A lone tryptophan sits on a strand of the target, a transcriptional regulator of the ArsR family. With neighbouring strand residues, a helix and the N-terminal tail, it forms the site facing a 68-residue, three-helix minibinder. Every structure and binding effect here is computed by a prediction model, not measured.

Target sequence: MTTTRARPALPLTDLAACCSPPPGRVLDPAEADRLAGVLKALAEPNRLRLVSMIAANAVGGATCVCDLIEPLGLSQPTVSHHLKVLTDAGLLTREQRGKWAYFSLIPGALAAVAAAITPAGVPE

Starting binder: GPEAEEMEYKQNKFDNYVFNIDDLSPEEGEEMKALLEELKPEMDEETVQLFRDLLAEADAYVAAEAAA

This is the structural model for those sequences.
Amino acid sequence: MTTTRARPALPLTDLAACCSPPPGRVLDPAEADRLAGVLKALAEPNRLRLVSMIAANAVGGATCVCDLIEPLGLSQPTVSHHLKVLTDAGLLTREQRGKWAYFSLIPGALAAVAAAITPAGVPE
Amino acid sequence: GPEAEEMEYKQNKFDNYVFNIDDLSPEEGEEMKALLEELKPEMDEETVQLFRDLLAEADAYVAAEAAA
């Protein structure tokens, strides 16, 4: 297995451009698929908790995977699966630092999702 | 101890393969499969199946490219 199987996903900050653009623009099928994929990645209690824990640690920088396992009460492979789903959705970055991987929120990614589900011109 | 440190090493190696699944060499892919079988007692059945599906998708992609 030595080949790239899919093109890298576009940054989530592009969702803000696609989904909070000038008034009157509607999502096309590709944009809807991409937004739905990101929302599906977030639609799981443990993944929401992971995002919350990583966000709470954001001032300190990246969060070690070793600090994410015990609080969830899940096995390390299960936590890693959830982290991969979030990373593939464009919400997290991963960096190997010695024996442990560290995760950070991609700047602006959550804000882009929030903007994408709040279309321009909709009354508050 | 030494057994716990070895298991930790294997889990971290497996995780690295998971995150780099699209870039693994054929040797690394086979090693990932072997690690999955060794580590599955530490996983629930749902998690094992998710990783098996991930590997099957990767294998199907490679097979499709070779056939083209």
């Amino acid at each position: 297995m030595t080949t790239t199987r899919a093109r890298p996903a576009l940054p989530l900050t592009d969702l803000a451009a696609c989904c909070s653009p000038p008034p009157g623009r509607v999502l096309d099928p590709a944009e809807a698929d991409r937004l739905a994929g990101v929302l599906k990645a977030l639609a799981e209690p443990n993944r929401l908790r992971l995002v919350s824990m990583i966000a709470a640690n954001a001032v300190g920088g990246a969060t070690c995977v070793c600090d994410l396992i015990e609080p969830l009460g899940l096995s390390q492979p299960t936590v890693s699966h959830h982290l991969k789903v979030l990373t593939d959705a464009g919400l997290l970055t991963r960096e190997q630092r010695g024996k442990w991987a560290y995760f950070s929120l991609i700047p602006g990614a959550l804000a882009a999702v929030a903007a994408a589900i709040t279309p321009a011109g909709v009354p508050e | 101890g030494p057994e716990a440190e070895e298991m930790e090493y294997k889990q971290n190696k497996f995780d690295n393969y998971v995150f780099n699944i699209d870039d693994l060499s054929p040797e690394e892919g086979e090693e990932m499969k072997a690690l999955l079988e060794e580590l599955k007692p530490e996983m629930d059945e749902e998690t094992v199946q998710l990783f098996r599906d991930l590997l099957a998708e990767a294998d199907a992609y490679v097979a499709a490219e070779a056939a083209a």

Each variant makes replacements in the running best, initially this binder, and only improvements carry forward.

## Valine at 12

Does N12V retain, exceed or fall short of the starting design's binding? It is predicted to fall far short. On helix 1, the binder's Asn12 hydrogen-bonds to the target's Gln76 and Lys99 backbone and rests against Trp100. Valine's side chain cannot form such bonds, which may explain why no reliable pose emerges.

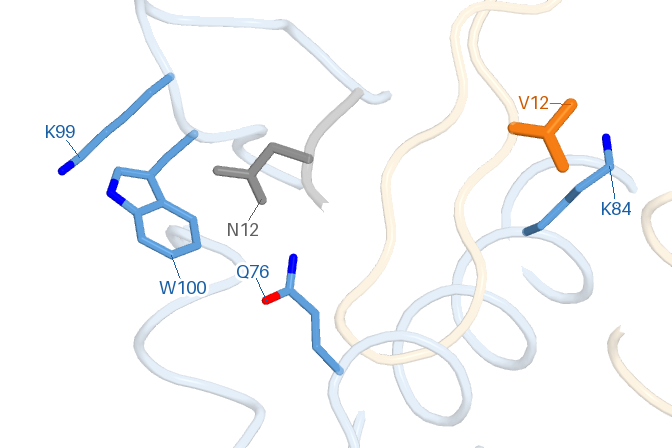
N12V laid onto the earlier pose, with the old side chain gray, the new orange, and target Gln76, Lys84, Lys99 and Trp100 blue. Dashes in these pictures mark polar contacts in a single prediction; the description keeps to bonds found in a majority of the models.

## Threonine at 42

How would you describe the impact of E42T on binding? Negligible, the model predicts. Glutamate and threonine at this helix 2 position both merely graze the target's Ser75.

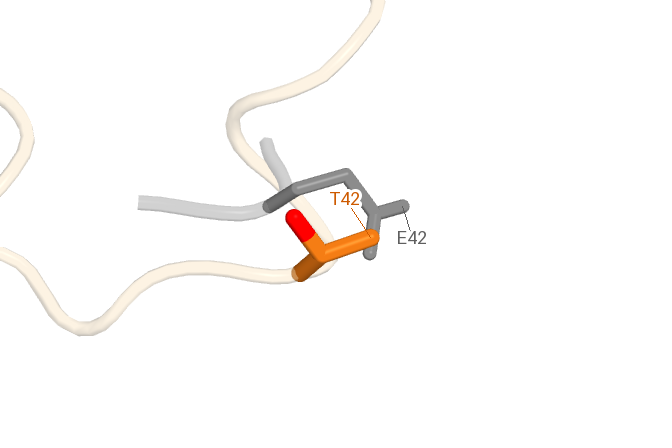
E42T, with no target residue close enough to draw.

## Phenylalanine at 11

If you tried Q11F, what would you anticipate? A decline in predicted binding. The binder's Gln11 lies against the target's Gln76, whereas the variant has no dependable placement. A rigid ring may fit poorly here.

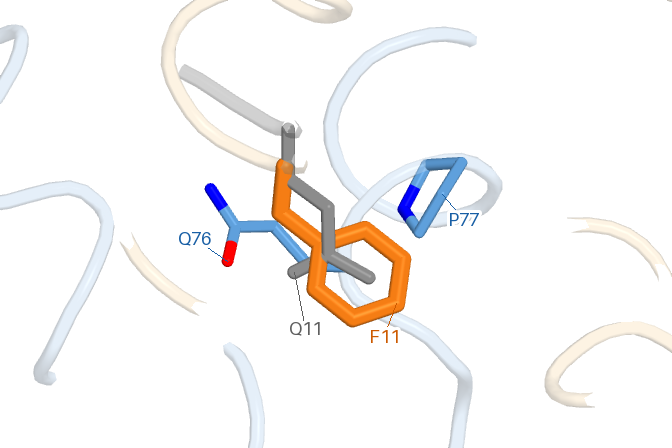
Q11F beside target Gln76 and Pro77.

## Glutamine at 8, methionine at 42

Should we expect E8Q+E42M to improve the binder? Yes, improvement is expected, and the pair becomes the running best. Position 8 trades a salt bridge with the target's Lys99 for a hydrogen bond to Gln76, staying against Trp100. The binder's Met42 lays its nonpolar chain on target Ser75 and Pro77. Either replacement, or both, could be responsible.

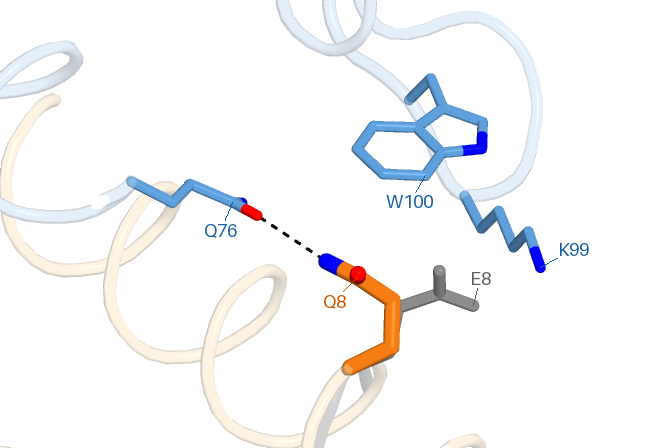
E8Q with target Gln76, Lys99 and Trp100.

## Serine at 11, histidine at 61

Does Q11S+Y61H tighten or loosen the modelled complex? It loosens it greatly, leaving the pose uncertain. Beforehand, the binder's Gln11 meets target Gln76, and its Tyr61, on helix 3, meets target Thr3. Both side chains shrink, possibly costing packing, but their effects cannot be separated.

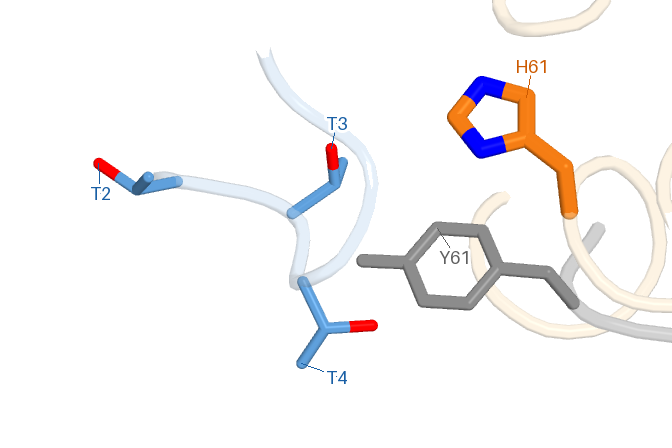
Y61H laid onto the earlier pose, near target Thr2, Thr3 and Thr4.

## Isoleucine at 39

Could L39I boost affinity? No, predicted binding stays level. The binder's Leu39, on helix 2, has no lasting contact with the target; isoleucine reaches target Pro77 without evident benefit.

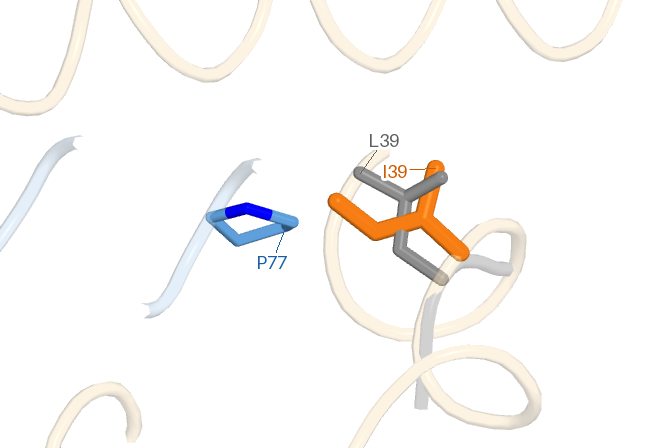
L39I beside target Pro77.

## Tryptophan at 12

Does N12W match, exceed or fall short of the running best? Its computed binding falls far short, with no trustworthy pose. Tryptophan is probably too bulky to reproduce asparagine's bonds to target Gln76 and the Lys99 backbone. Together with valine, it suggests a need for a compact polar group.

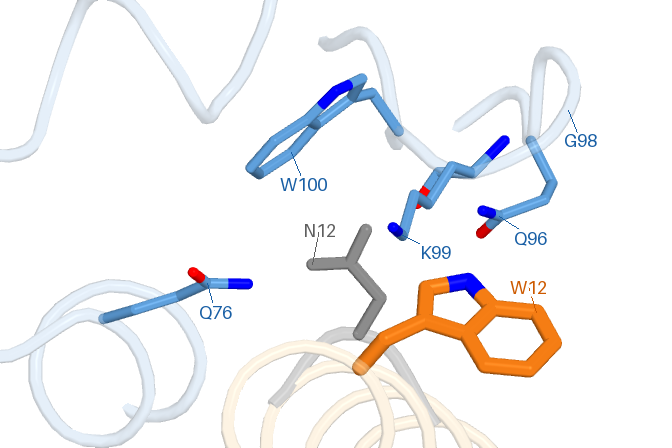
N12W among target Gln76, Gln96, Gly98, Lys99 and Trp100.

## Methionine at 11

What impact does Q11M have on predicted binding? Most likely a negligible one. Flexible methionine keeps the contact with target Gln76 and adds Pro77. Perhaps offsetting this, the binder's Asn12 and Phe19 lose their packing against target Trp100 and Thr87, respectively.

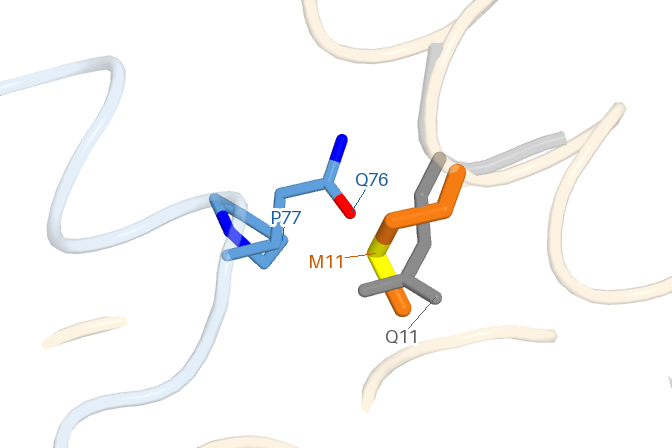
Q11M with target Gln76 and Pro77.

## Tyrosine at 51

What outcome would you anticipate from F51Y? An improvement in modelled binding, making it the running best. The ring on helix 3 still sits against the target's Pro77 and His81, and now hydrogen-bonds to the backbone there. The added hydroxyl plausibly supplies the gain.

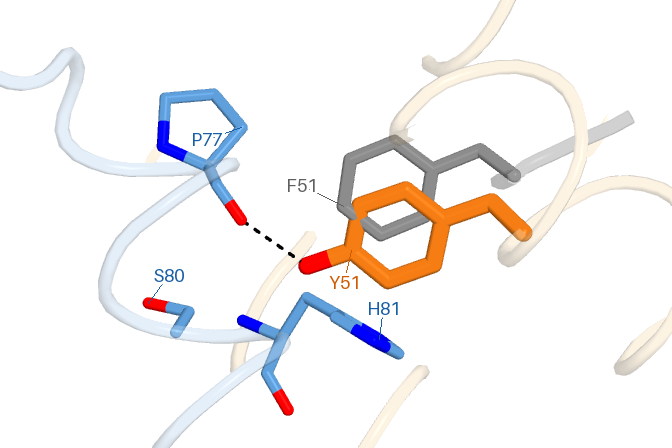
F51Y against target Pro77, Ser80 and His81.

## Leucine at 11, isoleucine at 32

If we introduced Q11L+M32I, should the binder improve? No, expect no meaningful change. The binder's Leu11 adds target Pro77 to the Gln76 contact, while position 32, on helix 2, stays off the interface. Elsewhere, binder Thr47 gains a hydrogen bond to target Thr78, and binder Met42 loses its packing against Ser75 and Pro77.

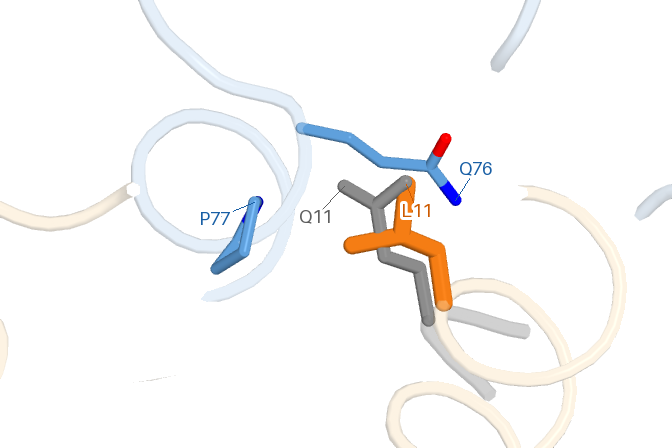
Q11L next to target Gln76 and Pro77.

## Alanine at 50

In the model, does L50A tighten or loosen the complex? It tightens it, and joins the running best. Leucine leans on the target's His81; alanine hardly reaches it, and the binder's Thr47, a turn away, now packs there. The smaller side chain may let helix 3 settle more comfortably.

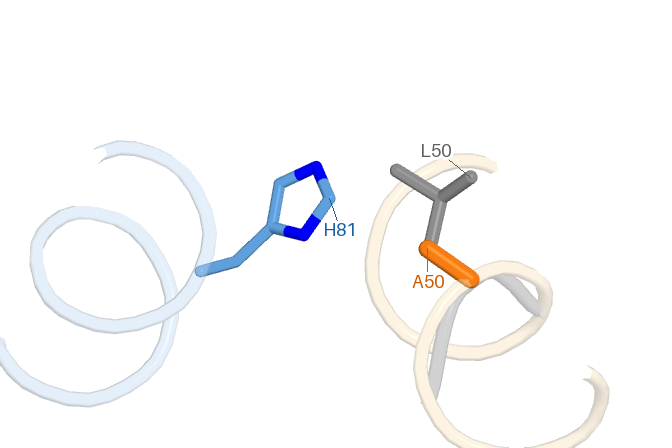
L50A beside target His81.

## Lysine at 42

Could M42K strengthen binding? No, it is predicted to stay level. Lysine keeps this position's backbone hydrogen bond to target Ser75 but gives up methionine's packing against Ser75 and Pro77, which therefore seems dispensable.

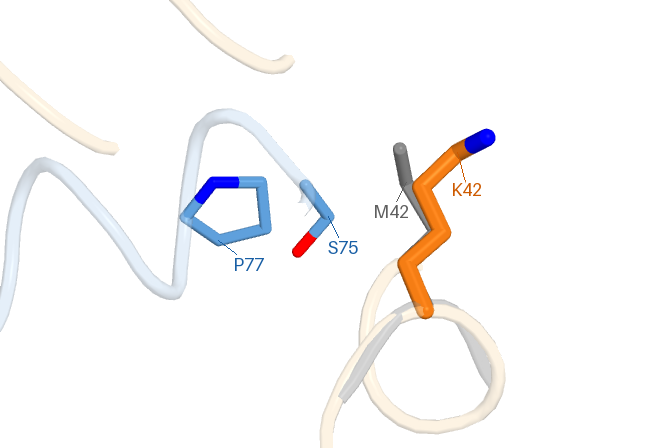
M42K near target Ser75 and Pro77.

## Serine at 8, glutamine at 19

Does Q8S+F19Q retain, exceed or fall short of the running best's binding? The prediction falls far short, and the binder cannot be placed reliably. Its Gln8 normally engages target Gln76 and Trp100, while its Phe19 nestles among Leu83, Lys84, Thr87, Arg94 and Phe103. Polar glutamine probably suits that pocket poorly, though shortening position 8 may also contribute.

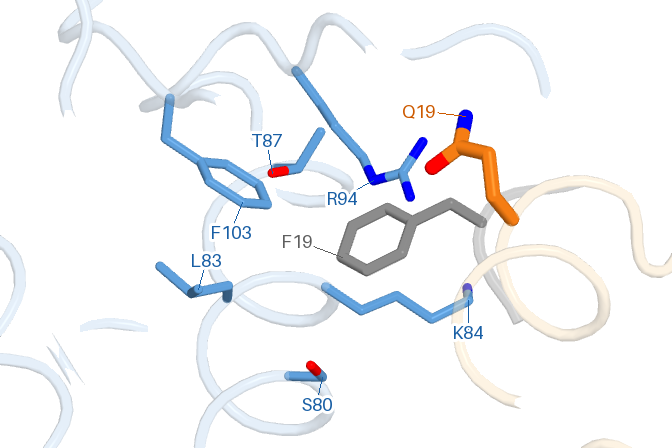
F19Q amid target Ser80, Leu83, Lys84, Thr87, Arg94 and Phe103.

## Asparagine at 51

How would you describe the effect of Y51N? Negligible, by the prediction. Asparagine loses tyrosine's contacts with target Pro77 and His81, but new ones may compensate. The binder's Asp44 backbone bonds to target Thr78, and its Glu46 forms a salt bridge with target Arg47 and a hydrogen bond to His81.

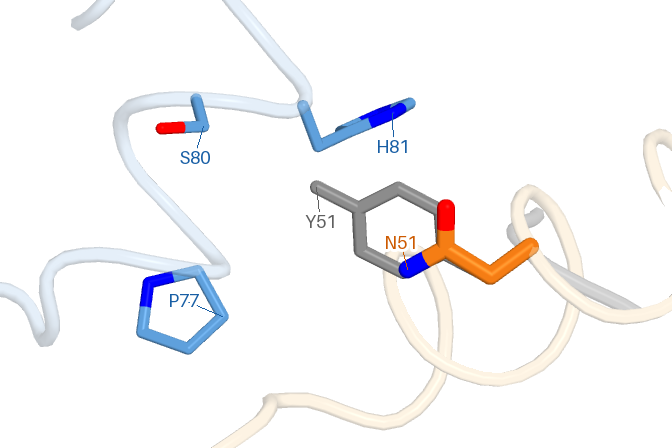
Y51N with target Pro77, Ser80 and His81.

## Lysine at 38, phenylalanine at 55

If you tried E38K+L55F, what would you expect? Essentially no change in computed binding. One replacement reverses a charge on helix 2 and the other adds a ring on helix 3, but neither position consistently meets the target, before or after.

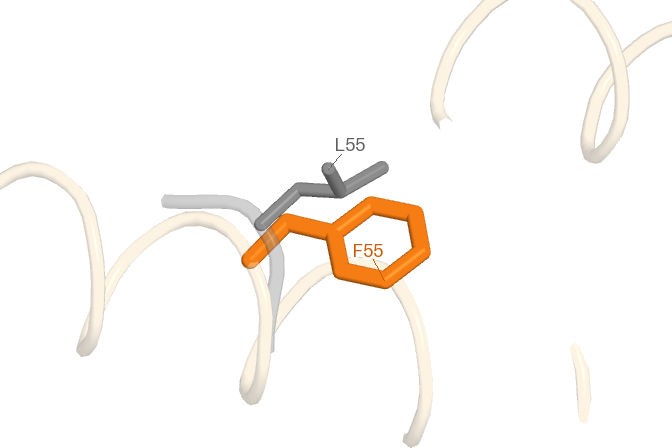
L55F, with no target residue near enough to show.

## Glutamine at 22

Should we expect D22Q to improve the binder? No, no meaningful change is predicted. The binder's Asp22, in a loop, pairs backbone to backbone with target Arg5. That hydrogen bond disappears with glutamine, apparently at little cost.

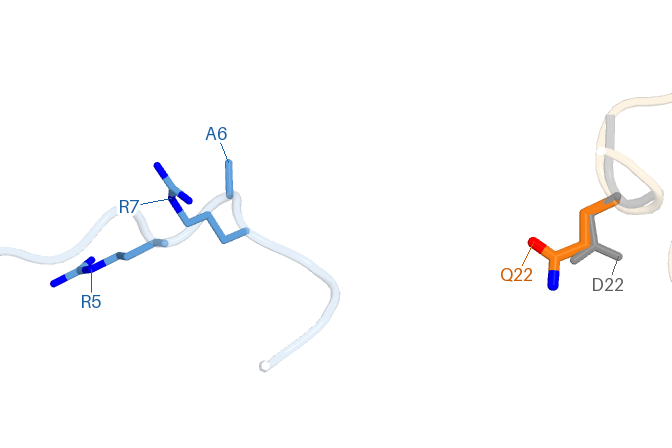
D22Q near target Arg5, Ala6 and Arg7.

## Glutamate at 19

Does F19E tighten or loosen the computed complex? It loosens it sharply. Glutamate keeps none of phenylalanine's contacts around target Leu83 and Phe103, the pose shifts, and binder Met42 comes off target Pro77. Burying a charge in that partly hydrophobic pocket is probably too costly.

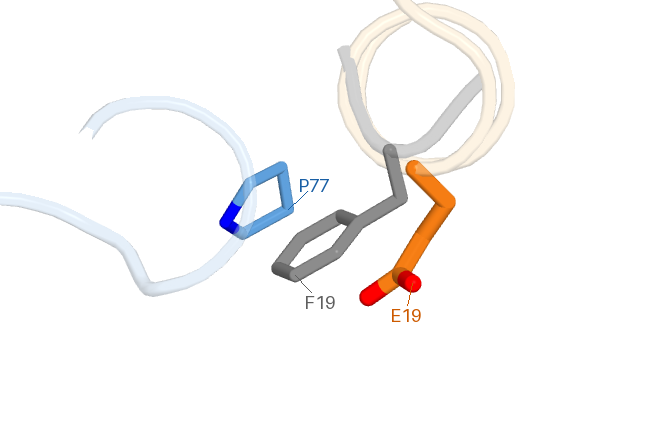
F19E with the old binder laid onto the new pose, showing target Pro77.

## Tyrosine at 58

Could A58Y boost binding? No, it is predicted to reduce it severely. Alanine, on helix 3, only brushes target Arg5, and tyrosine finds no stable partner. Binder Asn12 gains packing against target Trp100, while binder Met42 loses it against Ser75. These small changes do not explain the drop.

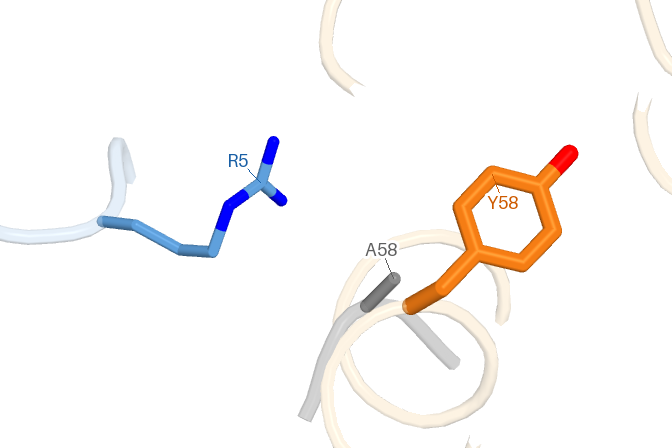
A58Y near target Arg5.

## Leucine at 14

Does F14L match, exceed or fall short of the running best? Its predicted binding falls far short. The binder's Phe14 rests on target Pro77; leucine does not, and the pose moves. Binder Asp15 and Met42 lose hydrogen bonds to target Gln76 and Ser75, and binder Val18 leaves Lys84. New packing, of binder Thr47 and Ala50 against Pro77 and Asn12 against Trp100, does not compensate. The ring may help hold helix 1 in register.

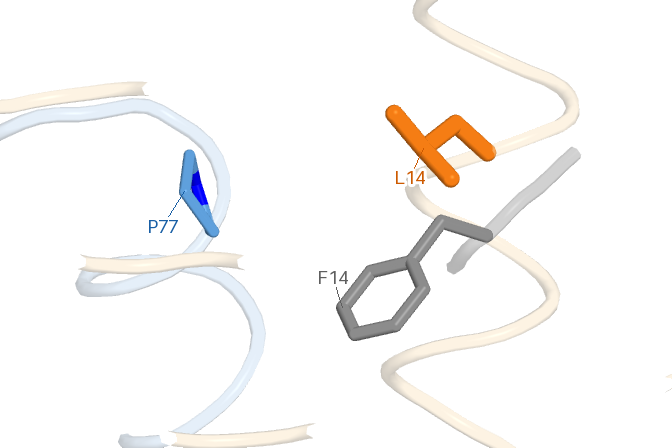
F14L beside target Pro77.

## What the target asks of a binder

The best design overall carries E8Q+E42M+L50A+F51Y. It ranks far above the start in predicted binding, with a confidently modelled interface.

Final sequence: GPEAEEMQYKQNKFDNYVFNIDDLSPEEGEEMKALLEELKPMMDEETVQAYRDLLAEADAYVAAEAAA

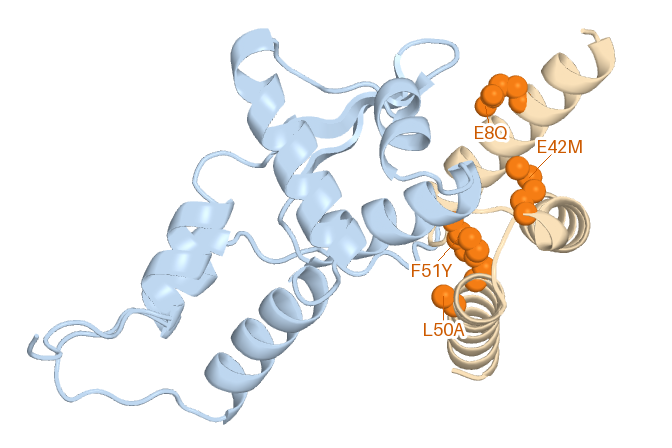
The final complex, with the target pale blue, the binder pale orange and side chains that differ from the start as orange spheres.

The predictions favor an interface carried by binder helix 1, with aromatic rings at 19, in the pocket by target Leu83 and Phe103, and at 14, against target Pro77. Alongside them, the binder's polar Gln8, Asn12 and Asp15 converge on target Gln76, and its Asn16 bonds to target Arg94. Of these polar residues, Asn12 has the clearest support; 15 and 16 are untested.

Near target His81, the predictions favor a small side chain at binder position 50 and tyrosine over phenylalanine at 51, although asparagine there does about as well as tyrosine. Position 42 tolerates varied chemistry, and 11 accepts glutamine, methionine or leucine. They argue against hydrophobic replacements at 12, a negative charge at 19, leucine at 14, and large rings at 11 or 58.